The target is a bacterial rhodanese domain-containing protein.

Target sequence: MTLTLQGASSQGRGDKKMSYAGDVSPSQAWQMLSQDKPARLVDVRTRPEWGFVGVPDLSSAGKKTIFLSWQDYPTMQVNPAFAAEIAKAIPDKDTPILFLCRSGARSKAAAMALTAAGYSRCYNVSEGFEGGLDAEHHRGRAGGWKAAGLPWVQE

Starting minibinder sequence: SLYDRMVKKIKKFRFMSEKEKEELLKELYRIFQEDEKLELRLMAYIFENNPEAKRALKKFIRENQ

Modelled complex:
Amino acid sequence: MTLTLQGASSQGRGDKKMSYAGDVSPSQAWQMLSQDKPARLVDVRTRPEWGFVGVPDLSSAGKKTIFLSWQDYPTMQVNPAFAAEIAKAIPDKDTPILFLCRSGARSKAAAMALTAAGYSRCYNVSEGFEGGLDAEHHRGRAGGWKAAGLPWVQE
Amino acid sequence: SLYDRMVKKIKKFRFMSEKEKEELLKELYRIFQEDEKLELRLMAYIFENNPEAKRALKKFIRENQ
């Protein structure tokens, strides 16, 4: 039996402008990546973050994460090529795209940018990879991809 | 600035005792929890410029997360 995602909007096409398709939890993102064949994950963190903290591992879902920084050192300016690089990697603008950062802020901005570029199904993974600090000042325990027990690797 | 002060310490990493290295890594980790902008700048500096500090920081983060 194949699970079917039941996400049909009760709204038909209207003139309503959406800034992006919405937030999903890390577990909802994993469900989409596992069950919706075209769905893709874009990790918008910086290269040092990938190297120091670890990255999602989508191999059990038969997919690879797209790694493309939203902002990068030294300027920390938004990457002016971000939308163009996504268009090269994901040319079908109806593709469900899940954007992931540390805790949800950069990935929300990325989802909005790609929605403005005509992508219809841009989602923000609202808790990010690491989530917030717990009572012992550790990340990865109170929320996020790691705390949800989802697959990840560290070099 | 705090960035400049930390970079000066990191440049000396290879000359530090093991206790001094531990203290610097603890200070960096505390900064990382408190200031995301400074975290990202310091991570990038270390990643690109100091292989010994890079290796030590990766180990420290793995052990403390």

Every structure and outcome here is computed rather than measured.

## Trial 1: A44→K

What is the expected consequence for binding of the binder edit A44→K?

Prediction: Decline. A44, on binder helix 3, rests against target Y73. With lysine there, the binder has no reliable modelled position on the target. A long, charged side chain probably fits poorly where a methyl group meets the aromatic ring. The starting design remains the current lead.

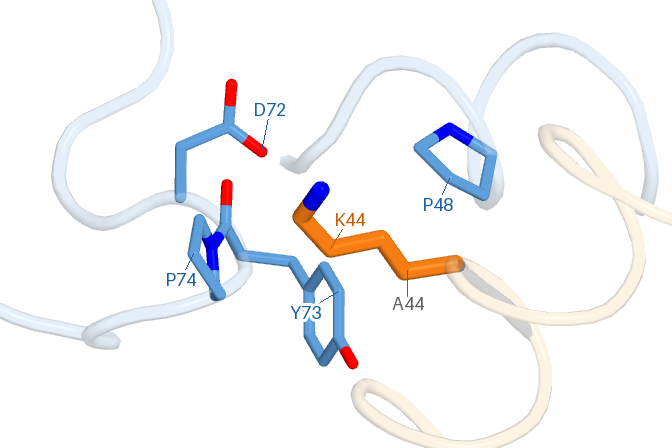
A44→K laid onto the earlier design's pose, with the old side chain in gray, the new one in orange and target P48, D72, Y73 and P74 in blue. Only one of the repeated predictions is pictured each time, with dashes for its possible hydrogen bonds; the text goes by what most predictions agree on, which may be fewer bonds.

## Trial 2: K37→E

Does K37→E do anything to modelled binding at all?

Prediction: Yes, it strengthens it. Neither residue at this helix 3 position keeps a steady contact with the target, so the effect seems indirect. Nearby, binder E36 now leans on target R102, while binder E39 comes close to the like-charged target E130. Trading a positive charge for a negative one may suit a stretch of helix that faces target R102 and R106. K37→E is carried forward.

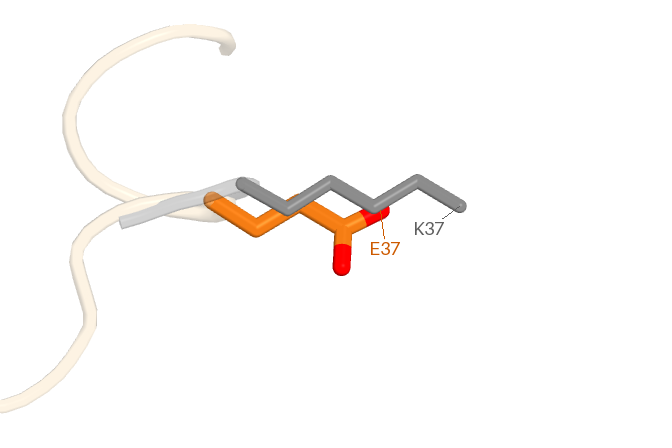
K37→E, with no target residue close enough to be drawn.

## Trial 3: E34→Q

What binding outcome is expected for E34→Q relative to the current lead?

Prediction: Likely comparable. E34, on binder helix 2, only grazes target H137. Glutamine, similar in shape but uncharged, settles more fully against that ring, while binder E36 loses its packing against target R102. The gain and the loss may offset each other. The edit is not kept.

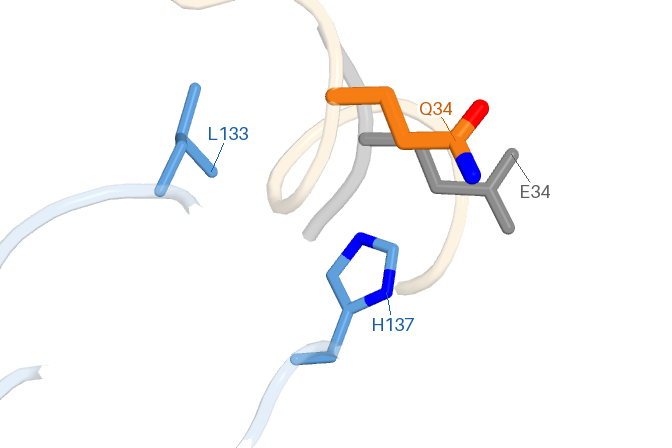
E34→Q beside target L133 and H137.

## Trial 4: M43→L

Suppose M43→L is swapped in. Would that be an upgrade for predicted binding?

Prediction: No, a large downgrade. M43, on binder helix 3, lies against target E49 and F52, and the leucine variant cannot be placed on the target with any certainty. Both side chains are hydrophobic, so shape is the likelier cause: slender, flexible methionine may reach into a space that shorter, branched leucine cannot fill. M43 stays.

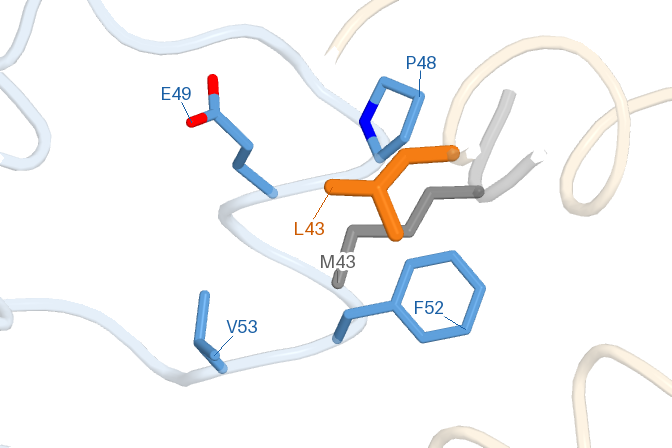
M43→L with target P48, E49, F52 and V53.

## Trial 5: K58→Y

Is K58→Y expected to turn the current lead into a better or a worse binder?

Prediction: A far worse binder. K58, on binder helix 4, only brushes target G51, F52, Q154 and E155, yet tyrosine leaves the complex without a dependable arrangement. Such light contacts hardly explain so large a loss. Lysine's flexibility, or its positive charge near target E155, may matter. The current lead keeps K58.

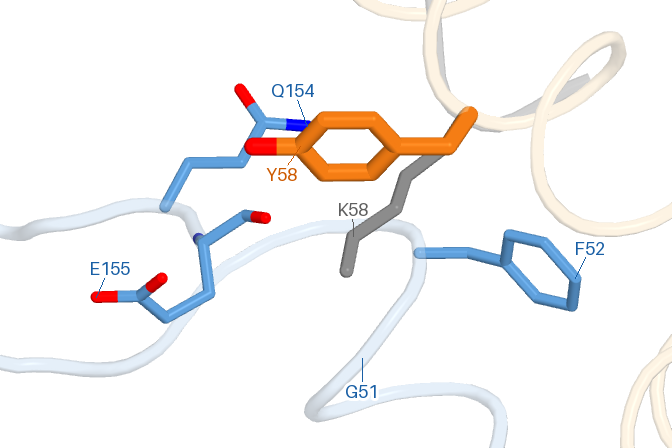
K58→Y near target G51, F52, Q154 and E155.

## Trial 6: F32→I

If F32→I goes into the binder, is the modelled complex more or less stable?

Prediction: Much more stable. Position 32, on binder helix 2, hydrogen-bonds through its backbone to target R102 both before and after. The gains lie elsewhere: binder Q33 now rests on target R139, and binder E39 on target E49 and R102. Replacing the bulky ring may let the junction of helices 2 and 3 sit more snugly on the target. F32→I joins K37→E in the current lead.

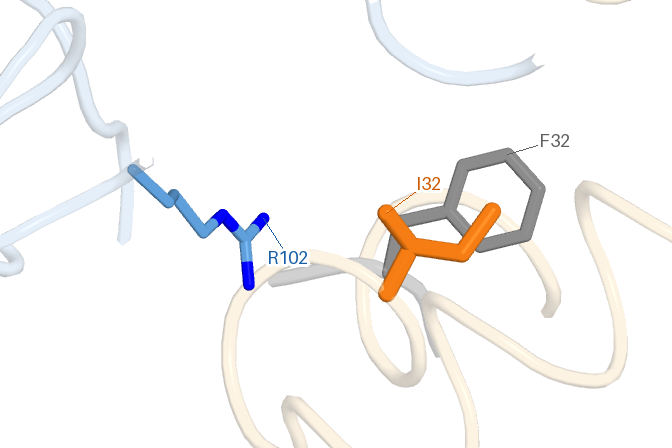
F32→I beside target R102.

## Trial 7: F47→P

Which verdict describes the predicted effect of F47→P on binding?

Prediction: Decline, and a steep one. F47, on binder helix 3, covers target R47, P48 and F52. With proline, no trustworthy binding arrangement emerges. Proline removes the broad aromatic surface and lacks the backbone NH that a helix needs for its hydrogen bonds, and either could be responsible. The edit is dropped.

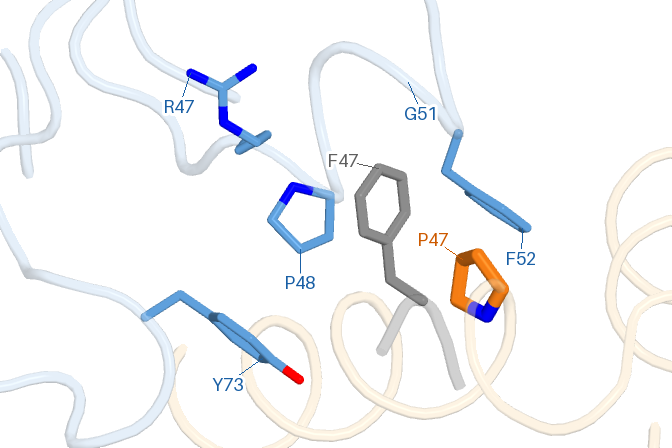
F47→P with target R47, P48, G51, F52 and Y73.

## Trial 8: Q33→E

Does Q33→E make any difference to computed binding?

Prediction: Yes, it weakens it greatly. Q33, on binder helix 2, lies along target R139 and forms a backbone hydrogen bond with it. Glutamate touches target L133 instead, and binder E34 loses its hydrogen bond to target H137. New contacts, including a salt bridge from binder E48 to target R47, do not compensate. An acid might seem a natural partner for arginine, but this site appears to prefer the neutral amide. Q33 stays.

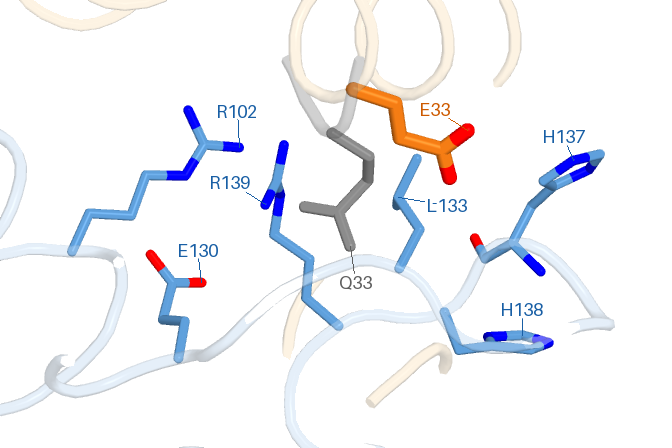
Q33→E among target R102, E130, L133, H137, H138 and R139.

## Trial 9: L57→F

How is the L57→F variant expected to bind compared with the current lead?

Prediction: Likely about as well. Leucine and phenylalanine at this helix 4 position both press against target F52, which suggests room for a larger hydrophobic side chain. The backbone hydrogen bond between binder N64 and target R141 disappears without evident cost. The current lead keeps L57.

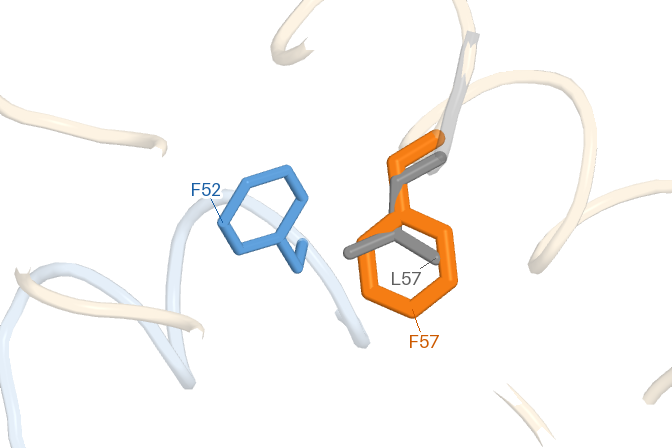
L57→F against target F52.

## Trial 10: R62→E

Suppose the binder takes on R62→E. Is that an upgrade for modelled binding?

Prediction: No, a major downgrade. R62, on binder helix 4, leans on target Q154, and the glutamate variant finds no well-defined place on the target. The charge reversal puts an acid near target E155, so repulsion is a plausible cause, as is the loss of arginine's reach. The edit is discarded.

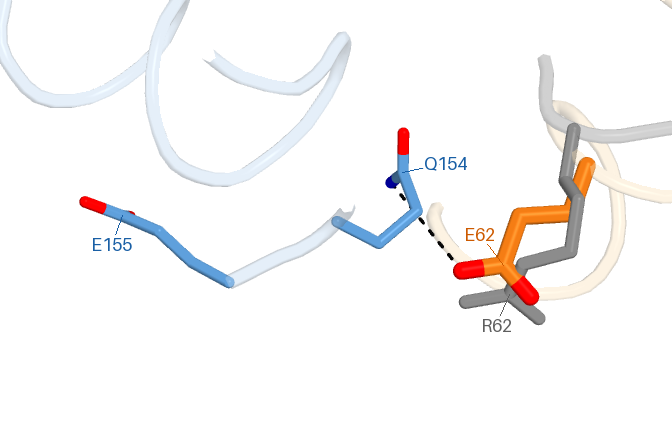
R62→E near target Q154 and E155.

## Trial 11: L57→D

Should L57→D be expected to give a better or a worse binder?

Prediction: A much worse binder. Binder L57 is part of the hydrophobic cluster around target F52, and with aspartate the docking becomes uncertain. Since phenylalanine is tolerated here, the position seems to need nonpolar bulk more than one exact shape. Burying a short, charged side chain is costly and may also unsettle the binder's fold. L57 stays.

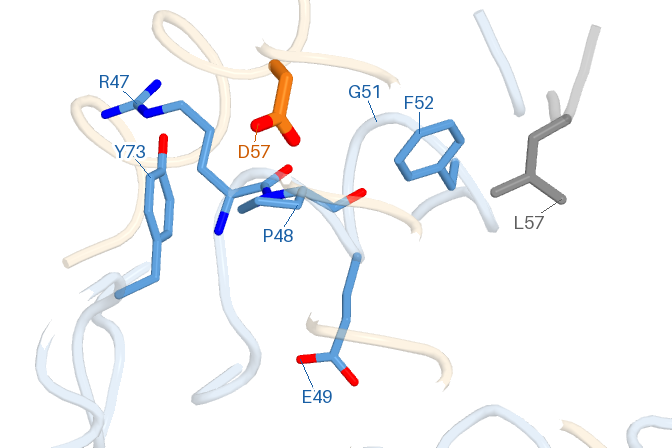
L57→D laid onto the earlier design's pose, with target R47, P48, E49, G51, F52 and Y73.

## Trial 12: I61→P

With I61→P in the binder, does the predicted complex become more or less stable?

Prediction: Far less stable. Binder I61, a turn along helix 4 from L57, also touches target F52. The proline variant has no convincing fit to the target. Proline probably distorts the helix while taking away part of the hydrophobic surface that meets the ring. The current lead is unchanged.

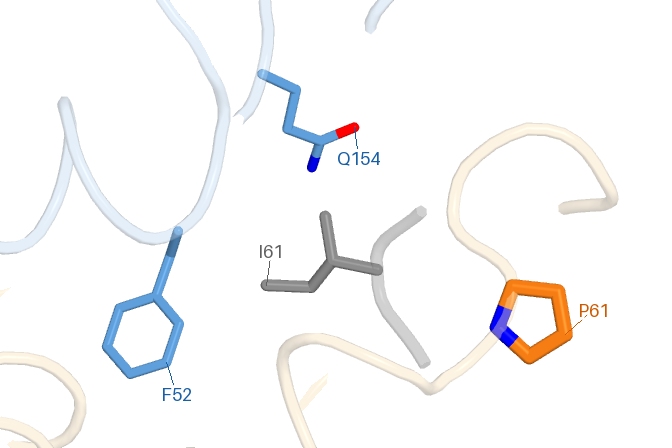
I61→P laid onto the earlier design's pose, beside target F52 and Q154.

## Trial 13: E34→S

What does E34→S mean for computed binding?

Prediction: Decline, by a wide margin. In the current lead, E34 hydrogen-bonds to target H137. Serine makes no lasting target contact and is probably too short to bridge the gap. The backbone hydrogen bond from binder N64 to target R141 also goes, but L57→F loses it with little effect, making the H137 contact the likelier cause. E34 is retained.

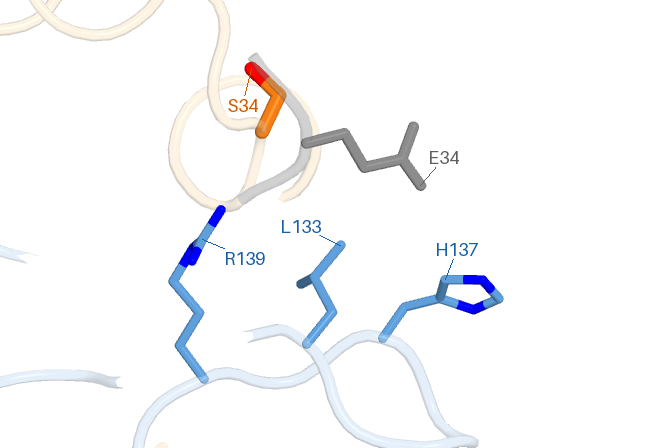
E34→S with target L133, H137 and R139.

## Trial 14: E48→K

Does E48→K have any effect on predicted binding?

Prediction: Yes, it weakens it sharply. E48, on binder helix 3, rests against target Y73 and hydrogen-bonds to it. Lysine holds no steady contact, and the bond from binder N64 to target R141 is lost again. Unlike a carboxylate, lysine's charged amine cannot accept a hydrogen bond, and it may be unwelcome near target R47. The edit is not kept.

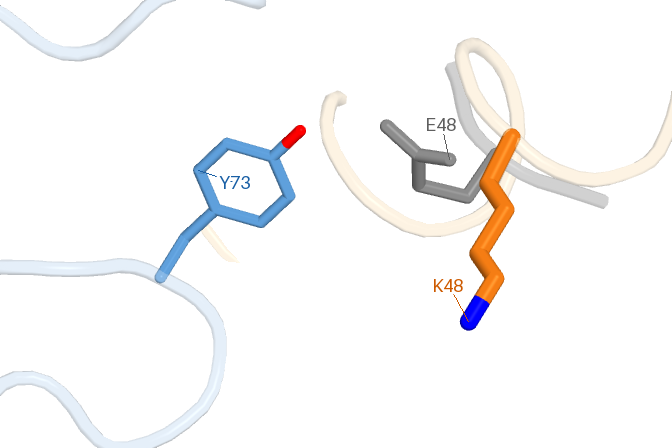
E48→K beside target Y73.

## Trial 15: E34→F

Relative to the current lead, what is the expected binding outcome of E34→F?

Prediction: Likely much impaired. Phenylalanine lies against target L133 and H137 but gives up glutamate's hydrogen bond to H137. Binder Q33 gains contact with target L133, while binder E39 loses its packing against target E49 and R102, and binder L40 against target R106. Taken with the serine result and the earlier tolerance of glutamine, this suggests that position 34 needs both reach and a polar tip. E34 stays.

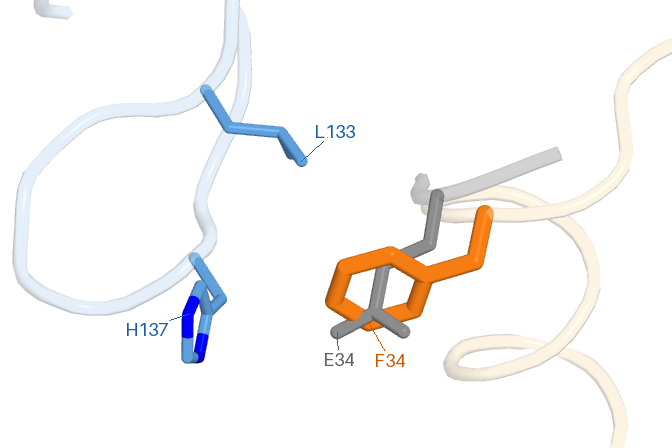
E34→F next to target L133 and H137.

## Trial 16: Q33→V

Suppose Q33→V is introduced. Would predicted binding get an upgrade?

Prediction: No, a severe downgrade. Like glutamate at this position, valine touches target L133 and loses both the packing and the backbone hydrogen bond with target R139. Binder E34 again loses its bond to target H137. An acid and a small hydrophobic residue fail in similar ways, so glutamine itself probably helps hold helix 2 against this target loop. The edit is set aside.

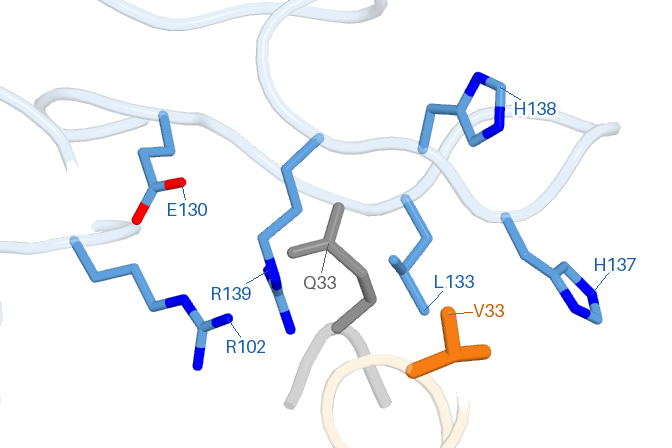
Q33→V among target R102, E130, L133, H137, H138 and R139.

## Trial 17: K58→N

Does K58→N make for a better or a worse binder, as modelled?

Prediction: A far worse binder. In the current lead, K58 lies against target F52 and E155. With asparagine, the binder's placement is no longer reliable. Both tyrosine and asparagine fail here, consistent with a need for a long, flexible chain beside the target's ring and a positive tip near its acid. K58 remains.

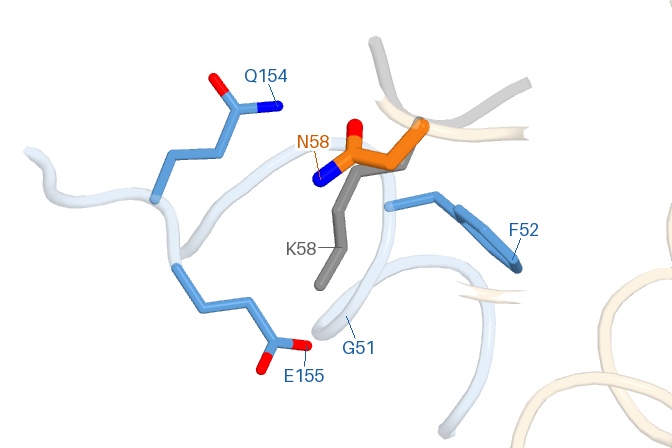
K58→N with target G51, F52, Q154 and E155.

## Trial 18: F47→W

If F47→W goes into the binder, is the computed complex more or less stable?

Prediction: More stable. Tryptophan keeps phenylalanine's contacts with target R47, P48 and F52 and extends to target G51. Binder M43 also gains contact with target P48. Glycine has no side chain, so the larger ring system probably covers a shallow patch that phenylalanine leaves partly open. F47→W is carried forward.

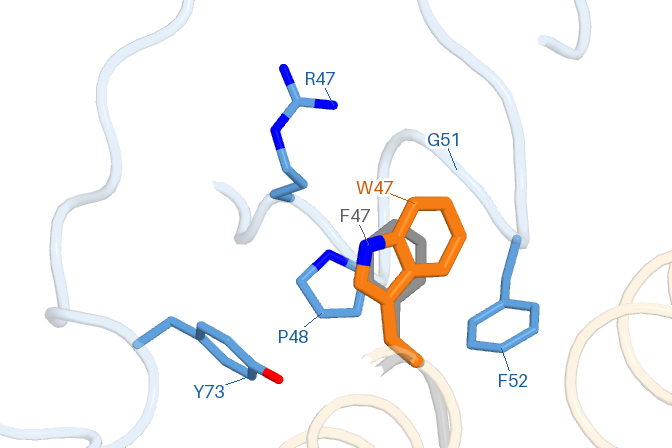
F47→W with target R47, P48, G51, F52 and Y73.

## The final design

The best design overall combines K37→E, F32→I and F47→W. It is predicted to bind far better than the starting design, and its interface is modelled with confidence.

Final sequence: SLYDRMVKKIKKFRFMSEKEKEELLKELYRIIQEDEELELRLMAYIWENNPEAKRALKKFIRENQ

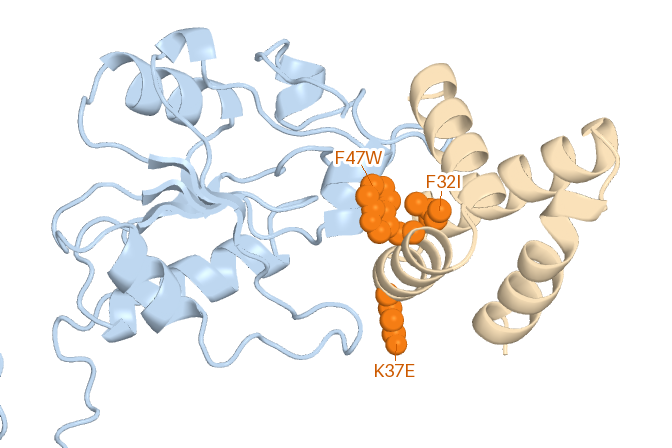
The whole final complex, with the target in pale blue, the binder in pale orange and the side chains changed by K37→E, F32→I and F47→W as orange spheres.

## What this target wants from a binder

The predictions favor a largely hydrophobic cradle for target F52, formed by binder M43, I46, W47, K54, L57, K58 and I61. Among the residues tried, they prefer flexible methionine at 43, a large aromatic at 47, and leucine or phenylalanine at 57. Beside target Y73, they favor small A44 and acidic E48 over lysine, although E48 is not among the final design's contacts. Near target Q154 and E155, they favor the long, positive K58 and R62.

On helix 2, the predictions favor glutamine at 33 against target R139, and a long polar side chain at 34 that reaches target H137. Binder E36 forms a salt bridge with target R106, though no edit tests it. Isoleucine at 32 and glutamate at 37 appear to help indirectly, through their neighbors' contacts.

The predictions argue against proline in the contacting helices, an acid in the cradle, charge reversal at binder positions 48 and 62, and trading the hydrogen bond at 34 for aromatic bulk. Even conservative edits deserve caution at closely fitted positions: M43→L and Q33→E both bring large predicted losses.